The starting design is a nanobody directed at an IRF tryptophan pentad repeat domain-containing protein from Annelida. Both chains are numbered sequentially, without an antibody numbering scheme.

Target: MLLRPWLELHLETGDVPGLEWVDRSRSMFRILWKHRSKGNWTSLHGAVFVEWAKNTGRYSDNMDSRPNYAHLKTRLRCAINKAPDIEEVESLTNMRAYEPFKVYKFLPKPG

Starting design: QVQLQESGGGLVQAGGSLRLSCAASGNTVSDYSMGWYRQAPGKEREFVAAIYRAGITNYADSVKGRFTISRDNAKNTVYLQMNSLKPEDTAVYYCASQLGLYWGQGTQVTVSS

Co-folded model of the target and the binder:
Amino acid sequence: MLLRPWLELHLETGDVPGLEWVDRSRSMFRILWKHRSKGNWTSLHGAVFVEWAKNTGRYSDNMDSRPNYAHLKTRLRCAINKAPDIEEVESLTNMRAYEPFKVYKFLPKPG
Amino acid sequence: QVQLQESGGGLVQAGGSLRLSCAASGNTVSDYSMGWYRQAPGKEREFVAAIYRAGITNYADSVKGRFTISRDNAKNTVYLQMNSLKPEDTAVYYCASQLGLYWGQGTQVTVSS
Repeated sequence: MLLRPWLELHLETGDVPGLEWVDRSRSMFRILWKHRSKGNWTSLHGAVFVEWAKNTGRYSDNMDSRPNYAHLKTRLRCAINKAPDIEEVESLTNMRAYEPFKVYKFLPKPG
Repeated sequence: QVQLQESGGGLVQAGGSLRLSCAASGNTVSDYSMGWYRQAPGKEREFVAAIYRAGITNYADSVKGRFTISRDNAKNTVYLQMNSLKPEDTAVYYCASQLGLYWGQGTQVTVSS
């Protein structure tokens, strides 16, 4: 599934920890963005990156090793950076919060 | 604007039970993840429990089997049922909306031996 449809599906179903609407009417959503080395990090903080990797065929649950969360996070960041219809809302992003997060919005689809 | 108000904290003996409540306004608790965190004196705030929009729940290992998160959509309220309480559960408990986008002021839970 392509990135924007994938994000829209999981934002509507609410089934991926760390991926949620901030303001649905403005198409703004956030993604938890906590570094794996933080002492209060849990698998919840990596769930969105794992689920995106599964969607692209780059990860499966039958792997023997722990996920490389830094790599998976980079994959999602790069996918978002390449998306012409998604932009970060830097004024609402808060990497200093207790649970660090980035805020994004969907732009209107090209017609 | 989202506001969260915790209640139900207090002093309880080890082995006892408490139910915390988090009344929300400015959002609908069934539309967003809701969670509980706690902070003991001199320690960092730690995750306790979350309930996601689809009804999936998650718990810290230290509370699994003893604590239950739930919500009442009619009252726009989230609960934390705490059973078999231990002195190490002593902390200020914070309600959080949207995985920490909004926080309550906290309610003190003290478990005496």

The binder meets the target with all three CDRs and part of its framework. In CDR1, Tyr32 rests on target Trp21, and Ser33 hydrogen-bonds to target Glu20. In CDR2, Tyr52 lies against target Pro17 and Leu44, while Arg53 bonds to the backbone of target Leu11 and Glu12. In CDR3, Gln98 bonds to the target strands, and Leu99 and Leu101 cover their nonpolar side chains. Framework residues Tyr37, Arg45 and Trp103 gather around target Tyr98.

Every structure and outcome here is computed, and none has been confirmed by experiment. Each candidate is made from the best design so far, called the parent, and compared with it. Mutations always refer to the binder.

We begin with Ser33Arg. The serine bonds to target Glu20 through both its side chain and its backbone. For this variant, predicted binding deteriorates sharply. No reliable binding geometry emerges. Arginine might seem a natural partner for glutamate, but it is probably too long for a site that serine already reaches.

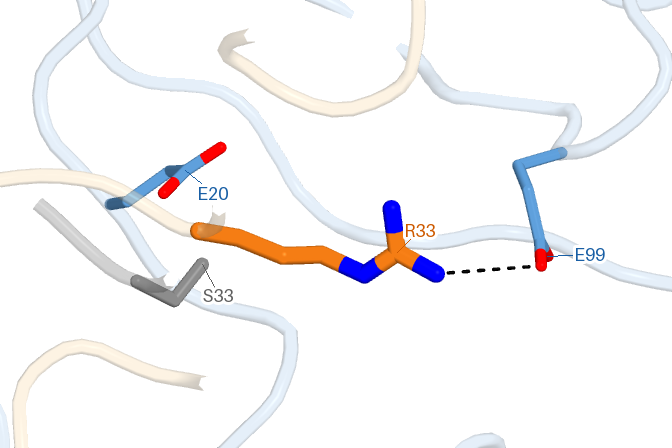
Ser33Arg is shown near target Glu20 and Glu99, with the old side chain gray, the new one orange and target residues blue. Throughout, dashed lines are the polar contacts of just the one model drawn; the text goes by what most predictions agree on, which may be fewer bonds.

Leu99Lys replaces the CDR3 leucine that lies against target Leu32. With this mutation, the modelled association deteriorates greatly, and the binder's position becomes uncertain. A likely cause is the cost of placing a positive charge against a nonpolar patch, with target Arg30 nearby.

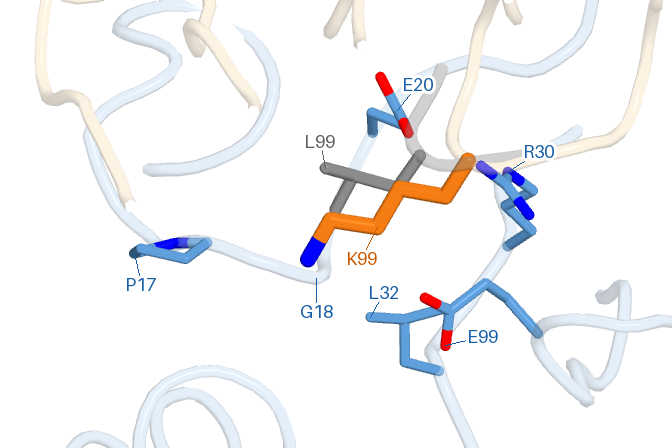
Leu99Lys is shown with target Glu20, Arg30 and Leu32.

Leu99Met + Leu101Phe changes the leucine on target Leu32 and the one on target Val22 and Phe101. Introducing the pair leaves predicted affinity about unchanged. Both new side chains keep the old contacts, and the phenylalanine also reaches target Arg30. These nonpolar exchanges appear to be tolerated, but the parent stays.

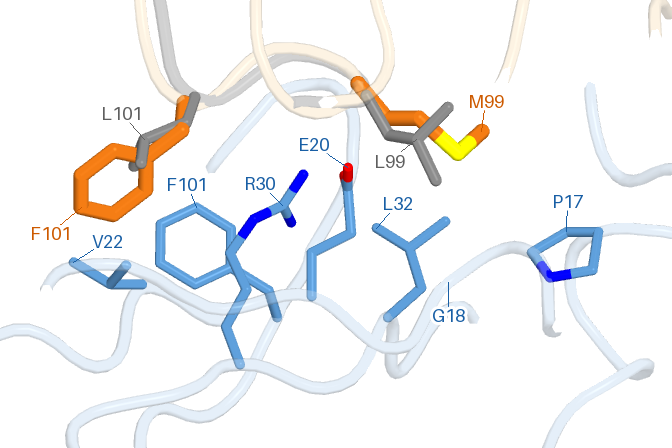
Leu99Met + Leu101Phe is shown with target Val22, Arg30, Leu32 and Phe101.

Tyr32Lys + Ser33Gly alters the ring on target Trp21 and the serine bonded to target Glu20. If we introduce both, we see much looser predicted binding. The complex is too uncertain to read. Losing the aromatic surface, losing the hydroxyl or making the loop more flexible could each contribute.

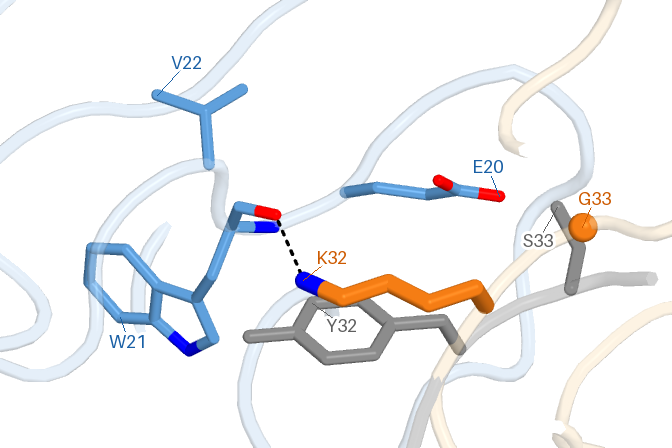
Tyr32Lys + Ser33Gly is shown with target Glu20, Trp21 and Val22.

Next comes Leu101Phe alone, at the contact with target Val22 and Phe101. For this variant, predicted binding persists essentially unchanged. The ring again adds target Arg30, so there seems to be room for an aromatic group, although an extra contact does not guarantee a gain. The leucine is kept.

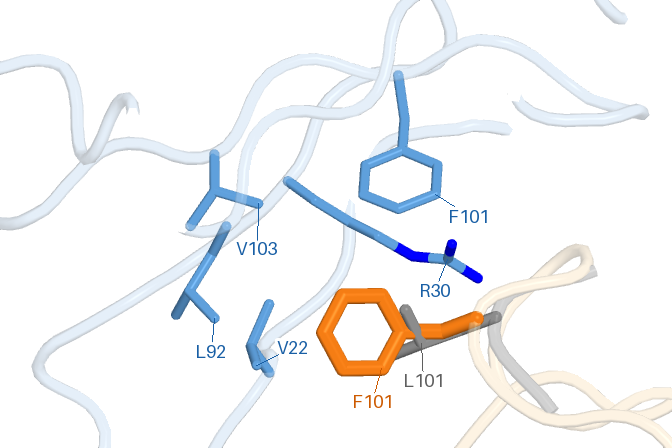
Leu101Phe is shown with target Val22, Arg30 and Phe101.

Ser33Asp puts an acid in place of the serine that bonds to target Glu20. With it, the modelled association deteriorates, and no dependable arrangement is found. Aspartate is short, but it cannot normally donate the hydroxyl's hydrogen bond, and it probably repels the glutamate.

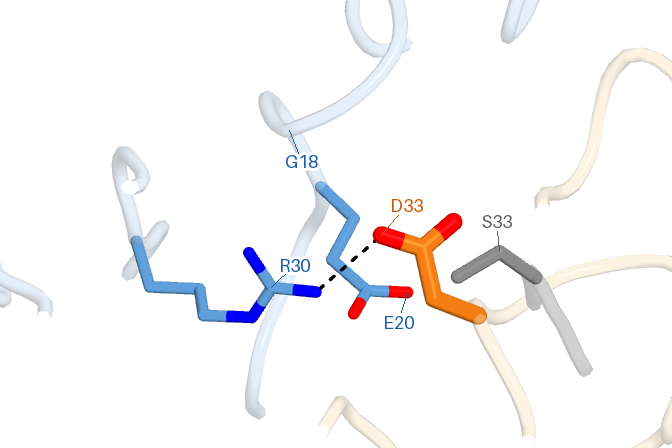
Ser33Asp is shown with target Gly18, Glu20 and Arg30.

Asp31Thr + Leu99Tyr changes a CDR1 residue with no steady target contact, along with the leucine on target Leu32. Introducing them decreases predicted affinity. The binder has no clear placement, so we cannot tell which mutation is responsible.

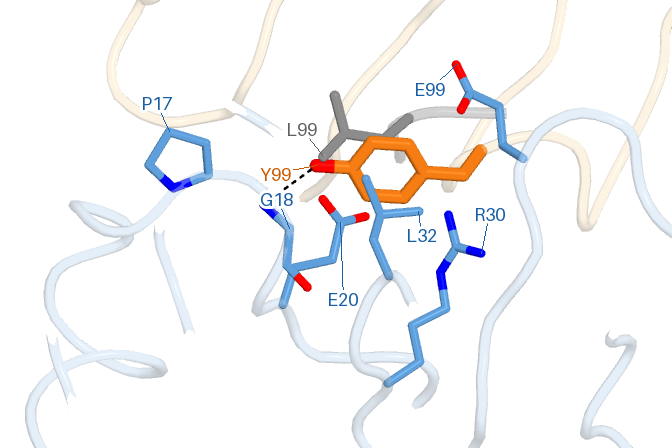
Leu99Tyr is shown with target Glu20, Arg30 and Leu32.

Leu99Phe offers target Leu32 a plain aromatic ring in place of leucine. If we introduce it, we see steady predicted binding. The ring keeps that contact and spreads over target Pro17, Gly18, Glu20 and Arg30. Bulk alone therefore seems neither to harm nor to help here, and the parent stands.

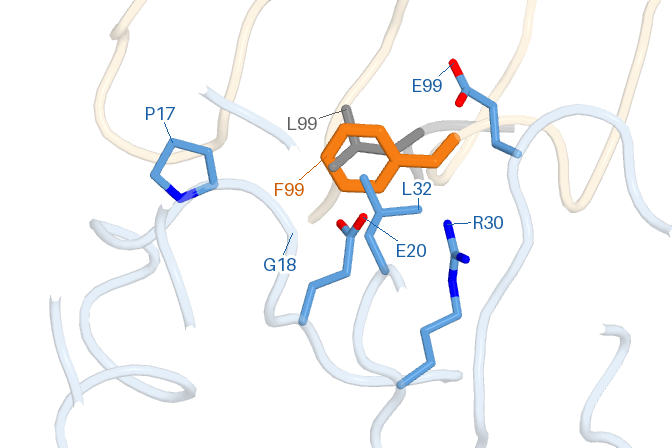
Leu99Phe is shown with target Pro17, Gly18, Glu20, Arg30 and Leu32.

Leu99Ile moves the branch point of the same side chain on target Leu32. For this variant, predicted binding stays about level. Isoleucine touches target Leu32 and Glu99, while binder Tyr52 loses target Leu44. The small gain and loss may offset each other, and the mutation is not kept.

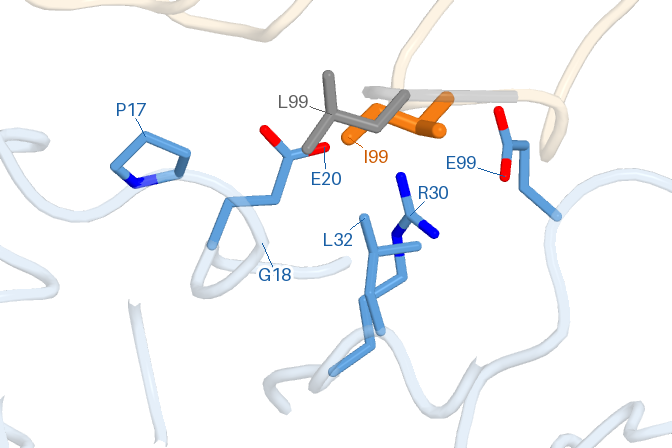
Leu99Ile is shown with target Arg30, Leu32 and Glu99.

Ser33Tyr + Asn58Trp enlarges the partner of target Glu20 and a CDR2 residue that touches target Leu44. With both, the modelled association weakens, and the binder does not settle convincingly. Either ring could crowd the interface, though the result fits the earlier losses on replacing Ser33.

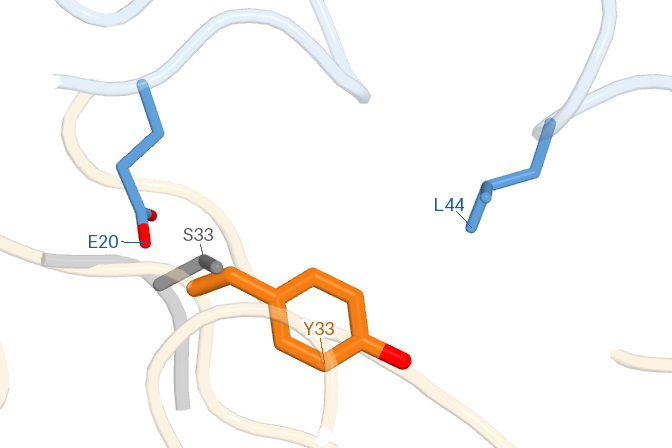
Ser33Tyr is shown with target Glu20 and Leu44.

Gly100Leu adds a side chain where CDR3 only grazes target Arg30 and Glu99. Introducing it lowers predicted affinity and leaves the docking uncertain. There may be too little room, or the loop may need a backbone shape that glycine adopts more easily.

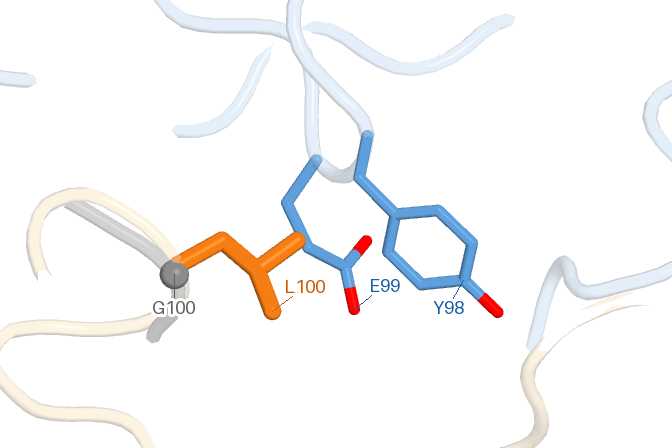
Gly100Leu is laid onto the parent's pose near target Tyr98 and Glu99.

Leu99Tyr + Leu101Tyr replaces the leucines covering target Leu32, Val22 and Phe101. If we introduce both, we see looser predicted binding. There are no trustworthy contacts to inspect. Both candidates containing Tyr99 have lost ground while phenylalanine there is tolerated, so its hydroxyl may fit poorly, but neither candidate isolates it.

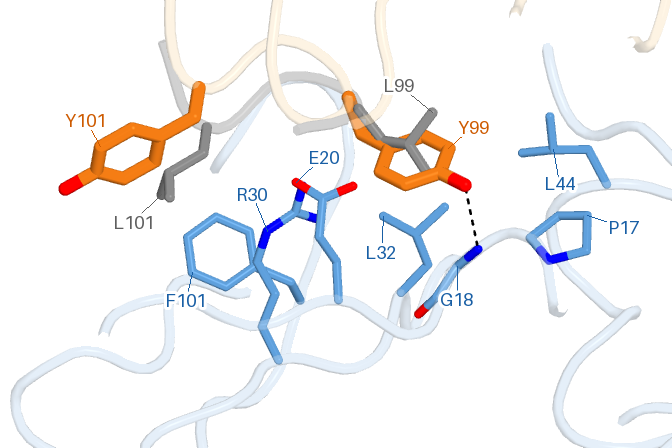
Leu99Tyr + Leu101Tyr is shown with target Arg30, Leu32, Leu44 and Phe101.

Ala54Val + Leu101Val enlarges a residue that brushes target Thr13 and Gly14, and shortens the one on target Val22 and Phe101. For this variant, predicted binding deteriorates, with no well-defined complex. Valine could crowd the first site or fall short of the second.

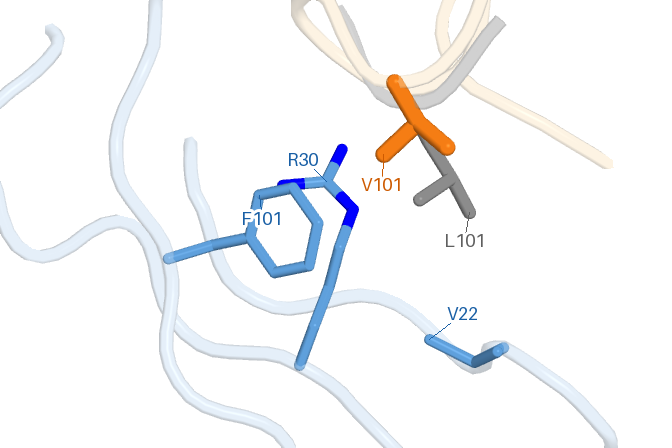
Leu101Val is shown with target Val22, Arg30 and Phe101.

Ser33Tyr + Arg53His changes the serine at target Glu20 and the arginine that lies on target Gly14 and bonds to the backbone of target Leu11 and Glu12. With this pair, the modelled association declines, and the binder's placement is doubtful. Histidine may lack the reach to cap that helix end, but losing the serine could suffice.

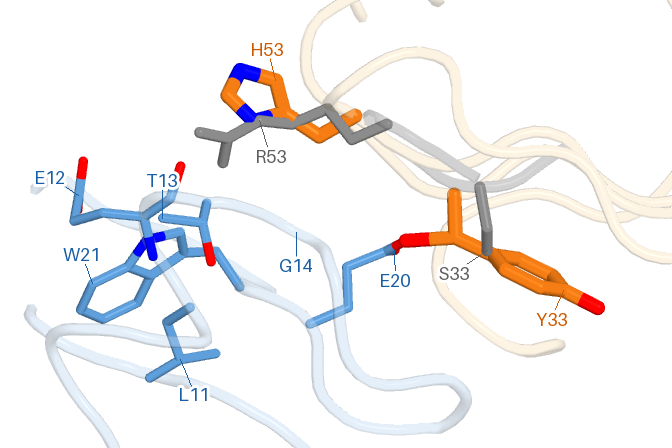
Ser33Tyr + Arg53His is shown with target Leu11, Glu12, Gly14 and Glu20.

Ser33Asp + Ile56Arg changes the same partner of target Glu20, plus a CDR2 residue in slight contact with target Asp15. Introducing them decreases predicted affinity, and the geometry is again unresolved. Ser33Asp is unfavorable alone, so we learn only that the arginine does not rescue it.

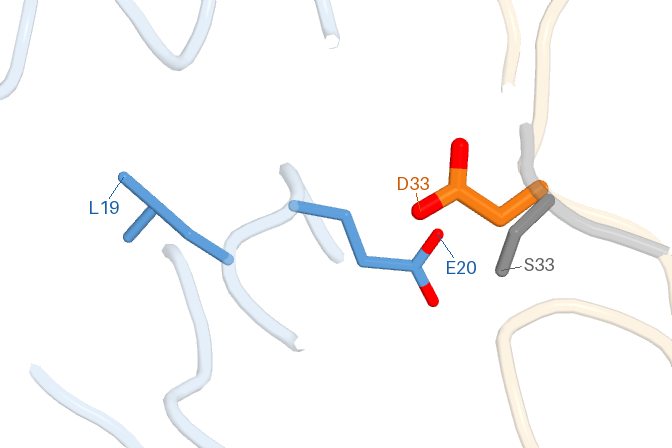
Ser33Asp is shown with target Leu19 and Glu20.

Leu99His sets a small polar ring where leucine meets target Leu32. If we introduce it, we see far tighter predicted binding, and this candidate becomes the parent. Histidine touches both target Leu32 and Leu44, while binder Tyr52 gives up the latter. Elsewhere, binder Tyr32 gains contact with target Asp23 and a hydrogen bond to the backbone of target Arg24, and binder Ile56 settles against target Asp15. The compact, probably neutral ring may let the whole binder seat better, although its own contacts do not fully explain so large a gain.

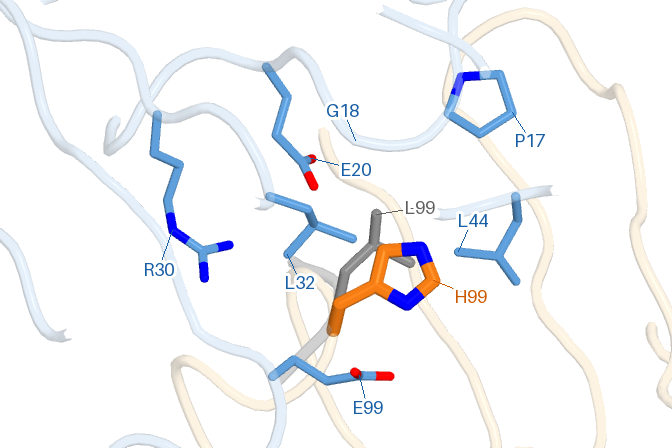
Leu99His is shown with target Arg30, Leu32 and Leu44.

Ile56Asn + Leu101Tyr acts on this new parent, in which the isoleucine touches target Asp15 and the leucine touches target Arg30. For this variant, predicted binding improves, and both mutations are carried forward. Asn56 hydrogen-bonds to the backbone of target Asp15, and binder Arg53 gains a backbone-to-backbone bond with target Gly14. Tyr101 spans target Val22, Arg30 and Phe101. An amide plausibly suits the polar loop and a ring the broad strand surface, but neither can take sole credit. The earlier loss involving Tyr101 came with Tyr99 beside it.

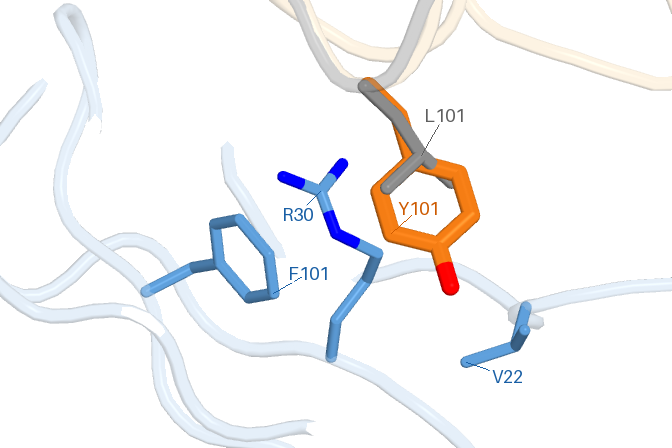
Leu101Tyr is shown with target Val22, Arg30 and Phe101.

The best design overall is thus Ile56Asn + Leu99His + Leu101Tyr. Its modelled interface is confident, and it is predicted to bind far better than the start.

Final design: QVQLQESGGGLVQAGGSLRLSCAASGNTVSDYSMGWYRQAPGKEREFVAAIYRAGNTNYADSVKGRFTISRDNAKNTVYLQMNSLKPEDTAVYYCASQHGYYWGQGTQVTVSS

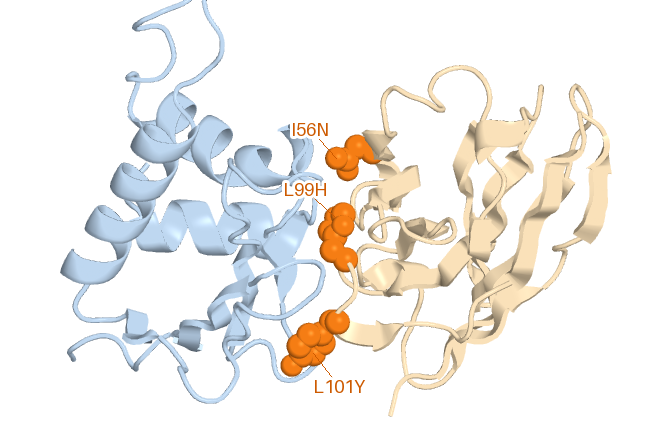
The final complex is shown with the target pale blue, the binder pale orange and the side chains that differ from the start as orange spheres.

The predictions favor a small hydrogen-bond donor, serine, at binder position 33 opposite target Glu20. At position 99 they favor histidine against target Leu32 and Leu44, with leucine, methionine, isoleucine and phenylalanine as lesser, roughly equal alternatives. Asparagine at 56, bonding to the backbone of target Asp15, is favored together with tyrosine at 101, covering target Val22, Arg30 and Phe101.

Binder Tyr32, Arg53 and Gln98 supply further hydrogen bonds to the target backbone, although Arg53 sits near the like charge of target Arg26. The framework contacts with target Leu44, Tyr98 and Glu99 persist, but no candidate tests them. The predictions argue against either charge at binder position 33, lysine at 99 and leucine in place of Gly100. Less firmly, because these appear only in pairs, they also disfavor glycine or tyrosine at 33 and tyrosine at 99.